Interviewer: The target is a bacterial Peptidase A2 domain-containing protein: MATYSLELAGNLLLTKAAVAGPTGVKVVKLLVDTGSSYTILPVEVLESVACSPAESRERVRVVTGSGHLVLPKVSLAWLQCLGRKLDQMVVVAYTLPVGSFADGLLGMDFLRAVNARILITEGIIELDVDSQ

The starting design is a 94-residue minibinder: DRRRKQGVRRFFRLGKFLIQIDPLVEIREGEKVIVHKRVSSALILEKGKEPQIYPLNMSEPFDAKKYTEAEIEKEIEDFLNVAFEVVVNYIKAQ

Where do they meet?

Designer: On the target's strands. Binder residues 57 to 60 run alongside target Val25 and Val27, pairing backbones, while a helix reaches target Lys16, Trp78 and Gln80. Residues are the binder's unless I say target. No binder here has been made or tested; structures and outcomes alike are computed.

Interviewer: Is the first trial, Leu56Ala, Met58Phe, Glu60Asp and Phe79Lys, worth pursuing?

Designer: No, predicted binding is far worse, with no reliable placement. In the parent, meaning the best design so far, Met58, Glu60 and Phe79 surround target Val27. Lysine may suit that greasy patch poorly, but no swap can be singled out.

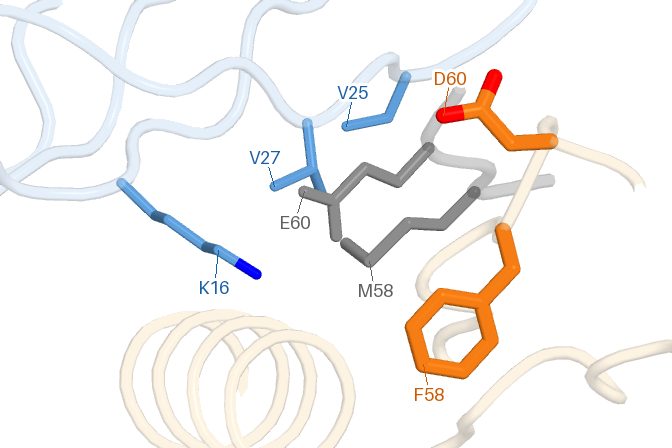
Met58Phe and Glu60Asp overlaid on the parent's pose, old side chains gray, new orange, and target Lys16, Val25 and Val27 blue. Throughout, dashed lines are the polar contacts of just the one model drawn; the description keeps to bonds found in a majority of the models.

Interviewer: Is Glu60Leu with Glu85Asp a downgrade?

Designer: Yes, a large predicted one, leaving the pose uncertain. Leucine cannot replace the salt bridge from strand residue Glu60 to target Lys16, though shortening Glu85 beside target Gln80 may also matter.

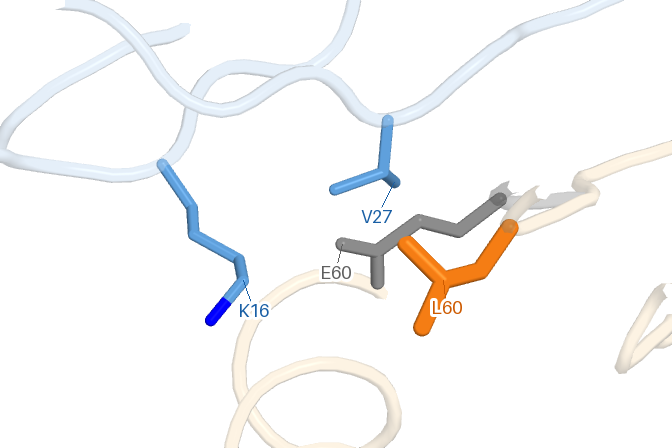
Glu60Leu beside target Lys16 and Val27.

Interviewer: What is expected from Leu56Phe with Glu85Asn?

Designer: Binding is predicted to be impaired. The larger loop residue at 56 only grazes target Gly24 and Val25, while helix position 85 loses its backbone hydrogen bond to target Gln80.

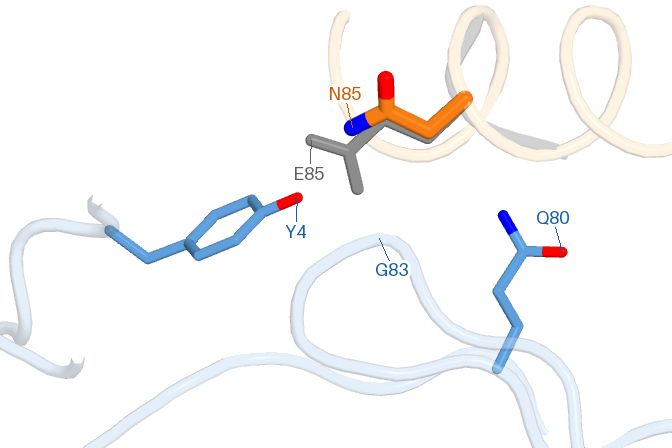
Glu85Asn beside target Tyr4, Gln80 and Gly83.

Interviewer: Is Glu60Leu with Val82Ala worth pursuing?

Designer: No, it is predicted to bind far worse, and finds no dependable pose. The charge facing target Lys16 disappears, and alanine trims a helix residue that brushes target Ala18 and Val27.

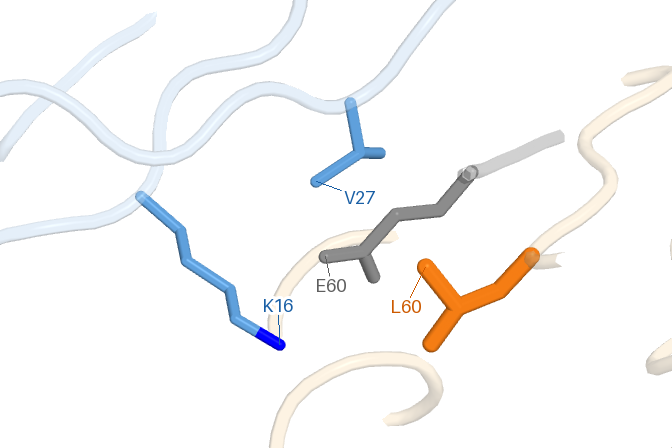
Glu60Leu overlaid on the parent's pose, with target Lys16 and Val27.

Interviewer: Is Tyr54Ala with Glu60Asp a step down?

Designer: Yes, a steep one in the prediction, with placement unresolved. Aspartate keeps the charge but may reach target Lys16 less easily. Removing the tyrosine ring near target Trp78 confounds that reading.

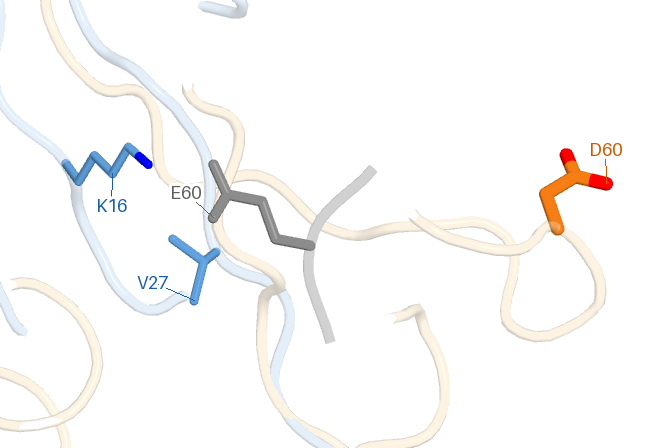
Glu60Asp overlaid on the parent's pose, with target Lys16 and Val27.

Interviewer: What is the outlook for Asn57Ile with Glu85Met?

Designer: Predicted binding is much weaker, without a convincing complex. Loop residue Asn57 lies against target Gly24 and pairs backbones with target Val25. Both swaps replace polar side chains with greasy ones, and either could be responsible.

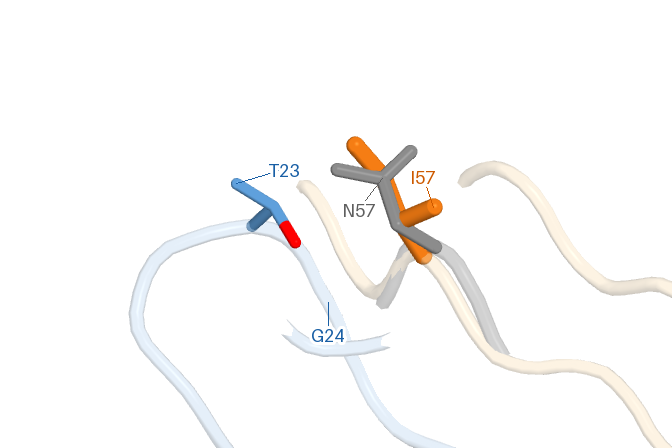
Asn57Ile beside target Thr23 and Gly24.

Interviewer: Is Ser59Asn with Val86Ala worth keeping?

Designer: No, modelled binding is far worse and the pose doubtful. Ser59 pairs backbones with target Val25 and Val27 and hydrogen-bonds to target Lys26. Asparagine might disturb that pairing, while alanine offers target Trp78 less surface than Val86 does.

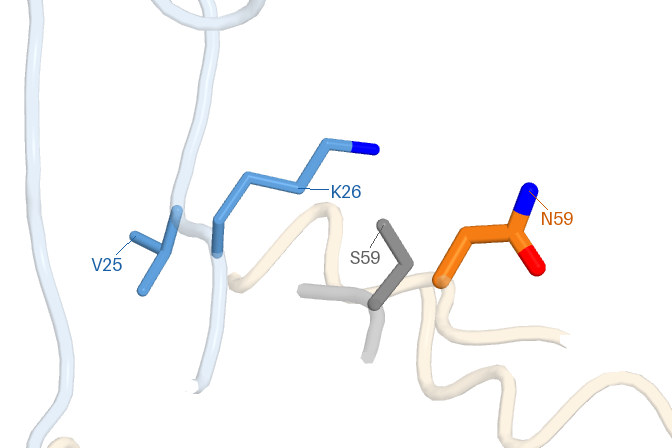
Ser59Asn overlaid on the parent's pose, with target Val25 and Lys26.

Interviewer: Do Met58Tyr, Glu75Arg, Phe79Glu and Glu85Asp amount to a downgrade?

Designer: Yes, a severe predicted one, with no trustworthy placement. Plausible causes include putting a charge against target Val27 and turning the attraction between Glu75 and target Lys16 into repulsion.

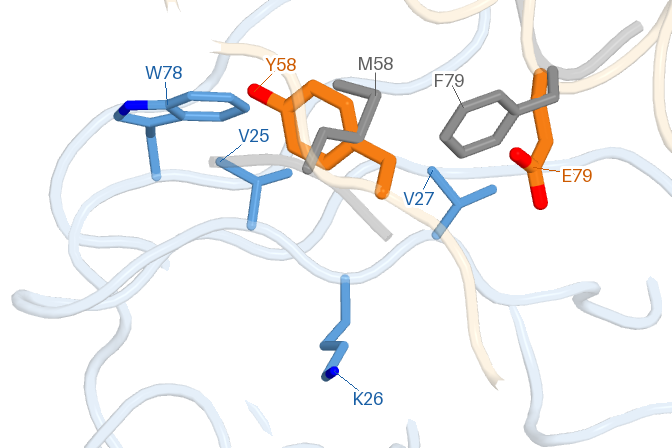
Met58Tyr and Phe79Glu overlaid on the parent's pose, with target Val25, Lys26, Val27 and Trp78.

Interviewer: How should Met58Leu with Lys92His fare?

Designer: It is expected to do far worse, and no clear pose emerges. Lys92 has no steady target contact, so suspicion falls on position 58. Flexible methionine may fit over target Val25 and Val27 better than branched leucine or the rings tried earlier.

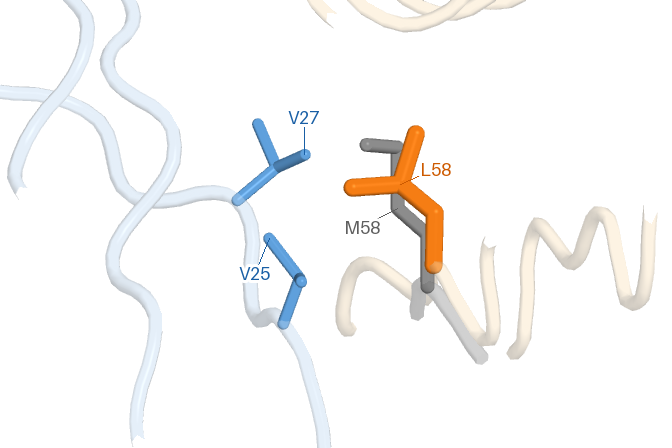
Met58Leu beside target Val25 and Val27.

Interviewer: Does Asn57Tyr with Glu85Met merit pursuing?

Designer: No, computed binding is far worse, with placement uncertain. A ring may crowd the loop against target Gly24, but Glu85Met also accompanies the isoleucine trial and could explain both results.

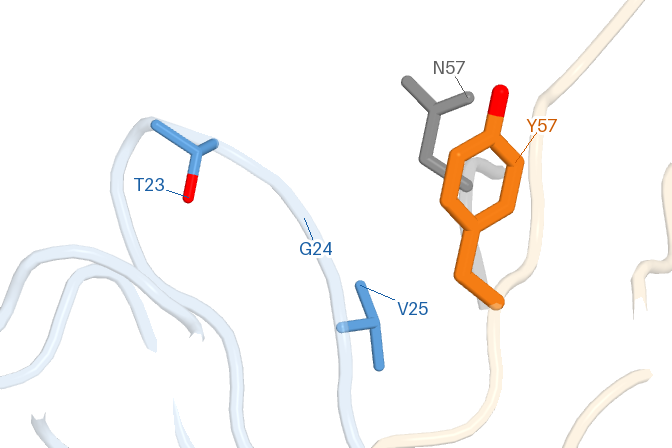
Asn57Tyr overlaid on the parent's pose, with target Thr23, Gly24 and Val25.

Interviewer: Is Tyr54Lys with Pro61Thr a downgrade?

Designer: No, a predicted upgrade, and it becomes the parent. These strand positions give up faint contacts with target Trp78 and Val27. Elsewhere, Glu75 gains a salt bridge to target Lys29, although it and Asp78 approach the like-charged target Glu7, and some contact with target Gln80 goes. The helix may settle differently, but neither swap can be credited alone.

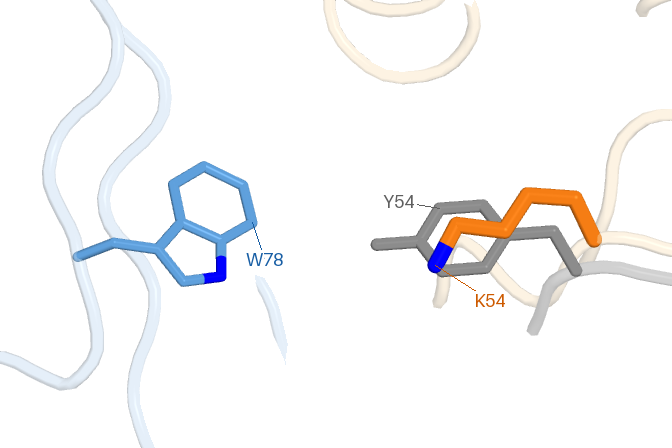
Tyr54Lys beside target Trp78.

Interviewer: What is expected from Glu75Arg with Val86Glu?

Designer: Modelled binding is greatly impaired, with no settled pose. Arginine reverses the charge that bridges target Lys16 and Lys29, while glutamate replaces a nonpolar helix contact with target Trp78 and Gln80. Either could be costly.

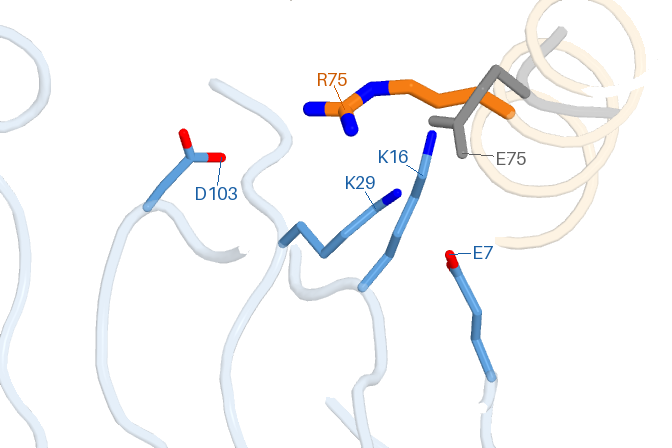
Glu75Arg overlaid on the parent's pose, with target Glu7, Lys16, Lys29 and Asp103.

Interviewer: Is Glu75Tyr with Glu85Lys worth pursuing?

Designer: No, predicted binding falls sharply and the pose is unreliable. Glu85 only skims the target in this parent, so losing the salt bridges at 75 seems the likelier cause.

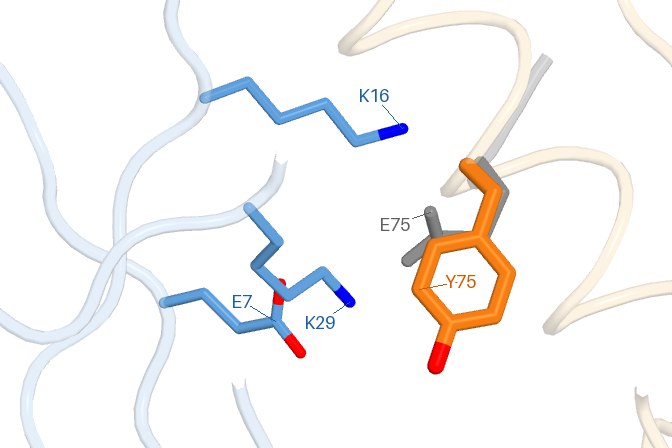
Glu75Tyr overlaid on the parent's pose, with target Glu7, Lys16 and Lys29.

Interviewer: Is Lys37Tyr with Tyr67Ala a step down?

Designer: No, essentially a lateral move in the prediction, so the parent stays. Strand position 37 sheds a positive charge near target Lys16. That relief may be offset as Met58 loses its contact with target Val27, and Ser59 its hydrogen bond to target Lys26.

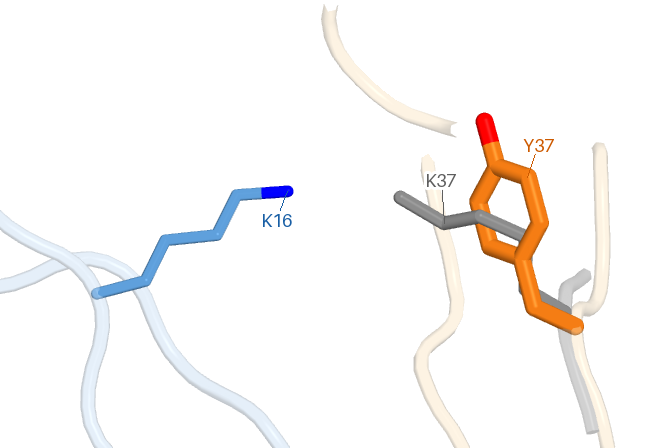
Lys37Tyr beside target Lys16.

Interviewer: What is the outlook for Phe17His with Lys37Leu?

Designer: Binding is predicted to improve, and both swaps carry forward. Neither new strand residue steadily touches the target. Leucine may help by removing repulsion with target Lys16, this time without losses elsewhere, though histidine could contribute.

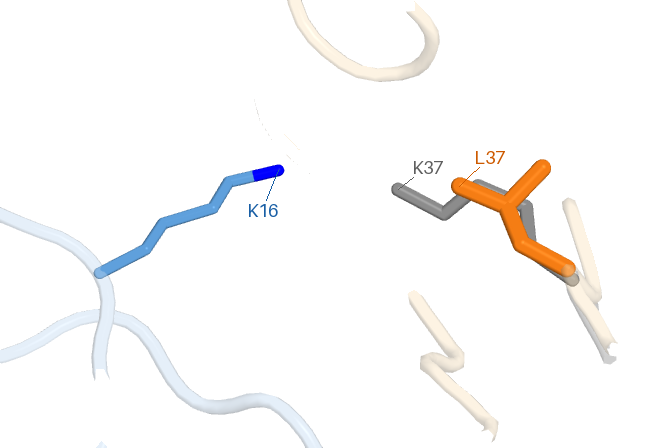
Lys37Leu beside target Lys16.

Interviewer: Are Val8Ile, Pro23Ala, Leu37Pro and Ser40Ala together worth pursuing?

Designer: Yes, predicted binding improves, making this the parent. None contacts the target steadily, yet Asn57 now rests on target Gly24 and hydrogen-bonds to the backbone of target Thr23, and Glu85 regains its backbone bond to target Gln80. These strand and loop swaps presumably act through the fold.

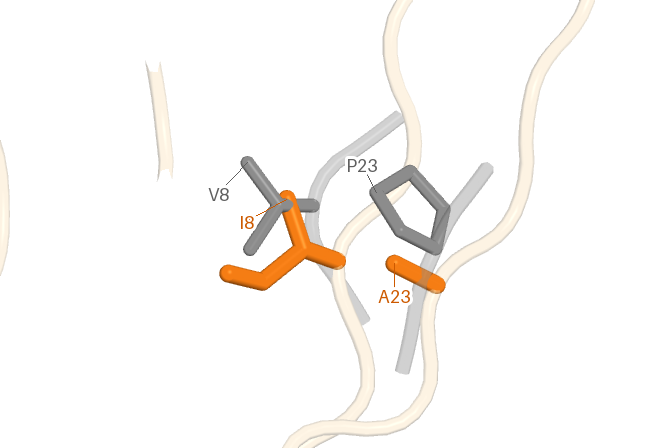
Val8Ile and Pro23Ala, with no target residue near enough to draw.

Interviewer: Is Asn57Thr with Glu60Arg a downgrade?

Designer: No, it is predicted to be about level, and the parent stays. Threonine keeps the backbone pairing. Arginine still covers target Val27 but faces the positive target Lys16 and Lys29. Asp78 picks up a salt bridge to target Lys16, perhaps compensating for the one lost at 60.

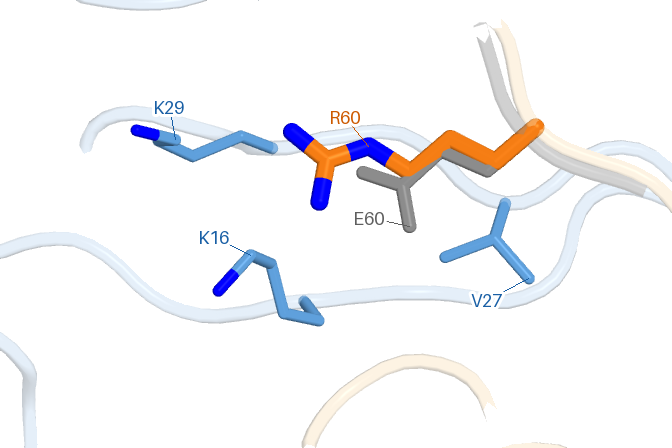
Glu60Arg beside target Lys16, Val27 and Lys29.

Interviewer: How should Asn57Trp, Glu60Ile, Glu85Tyr and Asn89Leu fare?

Designer: That variant is expected to do far worse than the parent. Positions 57 and 89 lose hydrogen bonds to the backbones of target Thr23 and Gly83, position 60 loses its salt bridge, and Met58 slips off target Val27. Asp78 again bridges to target Lys16, apparently without making up the difference.

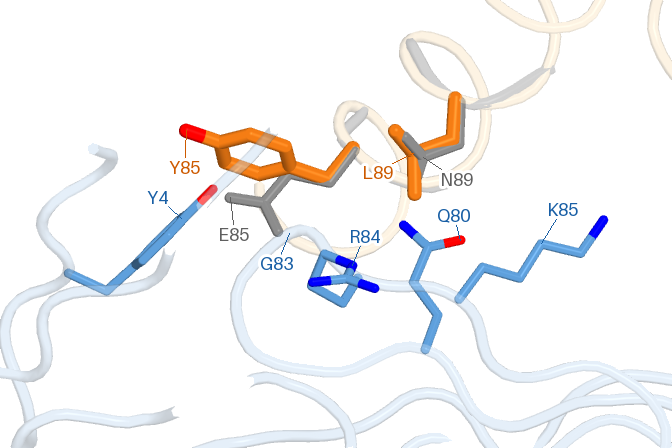
Asn89Leu and Glu85Tyr beside target Tyr4, Gln80, Gly83, Arg84 and Lys85.

Interviewer: Are Asn57Asp, Glu60Arg, Tyr67Phe and Glu85Asp worth keeping?

Designer: No, modelled binding is worse. Arginine again faces the target lysines, with Asp78 supplying a salt bridge. Unlike threonine, aspartate at 57 loses the contact with target Gly24, which may explain the difference, though the swaps at 67 and 85 could share the blame.

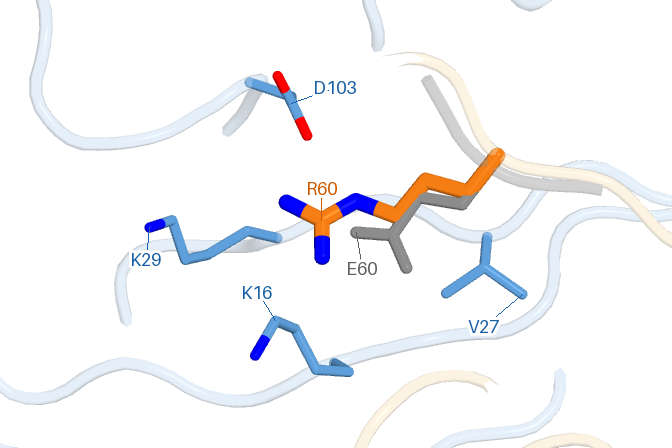
Glu60Arg beside target Lys16, Val27, Lys29 and Asp103.

Interviewer: Which design comes out best?

Designer: The one carrying Val8Ile, Phe17His, Pro23Ala, Lys37Pro, Ser40Ala, Tyr54Lys and Pro61Thr. It is predicted to bind far better than the start, with a confidently modelled interface: DRRRKQGIRRFFRLGKHLIQIDALVEIREGEKVIVHPRVASALILEKGKEPQIKPLNMSETFDAKKYTEAEIEKEIEDFLNVAFEVVVNYIKAQ

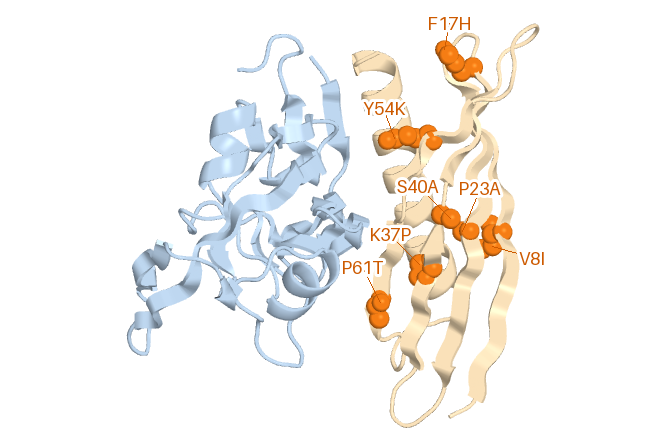
The final complex, target pale blue and binder pale orange, with side chains that differ from the start as orange spheres.

Interviewer: What does this target want from a binder?

Designer: The predictions favor backbone pairing along target Val25 and Val27, with compact polar residues at 57 and 59. Nonpolar Met58, Phe79 and Val82 cover target Val27, and Val86 meets target Trp78. Glutamate suits position 75, between target Lys16 and Lys29, and also 60, although arginine there is tolerated in one combination. Polar Glu85 and Asn89 hydrogen-bond around target Gln80.

The predictions disfavor combinations that replace Met58, put rings at 57, add charge at 79 or 86, or remove the acid at 75. Because swaps always come in groups, these preferences are inferences. Every predicted gain comes from keeping the main contact residues and changing positions around or behind them.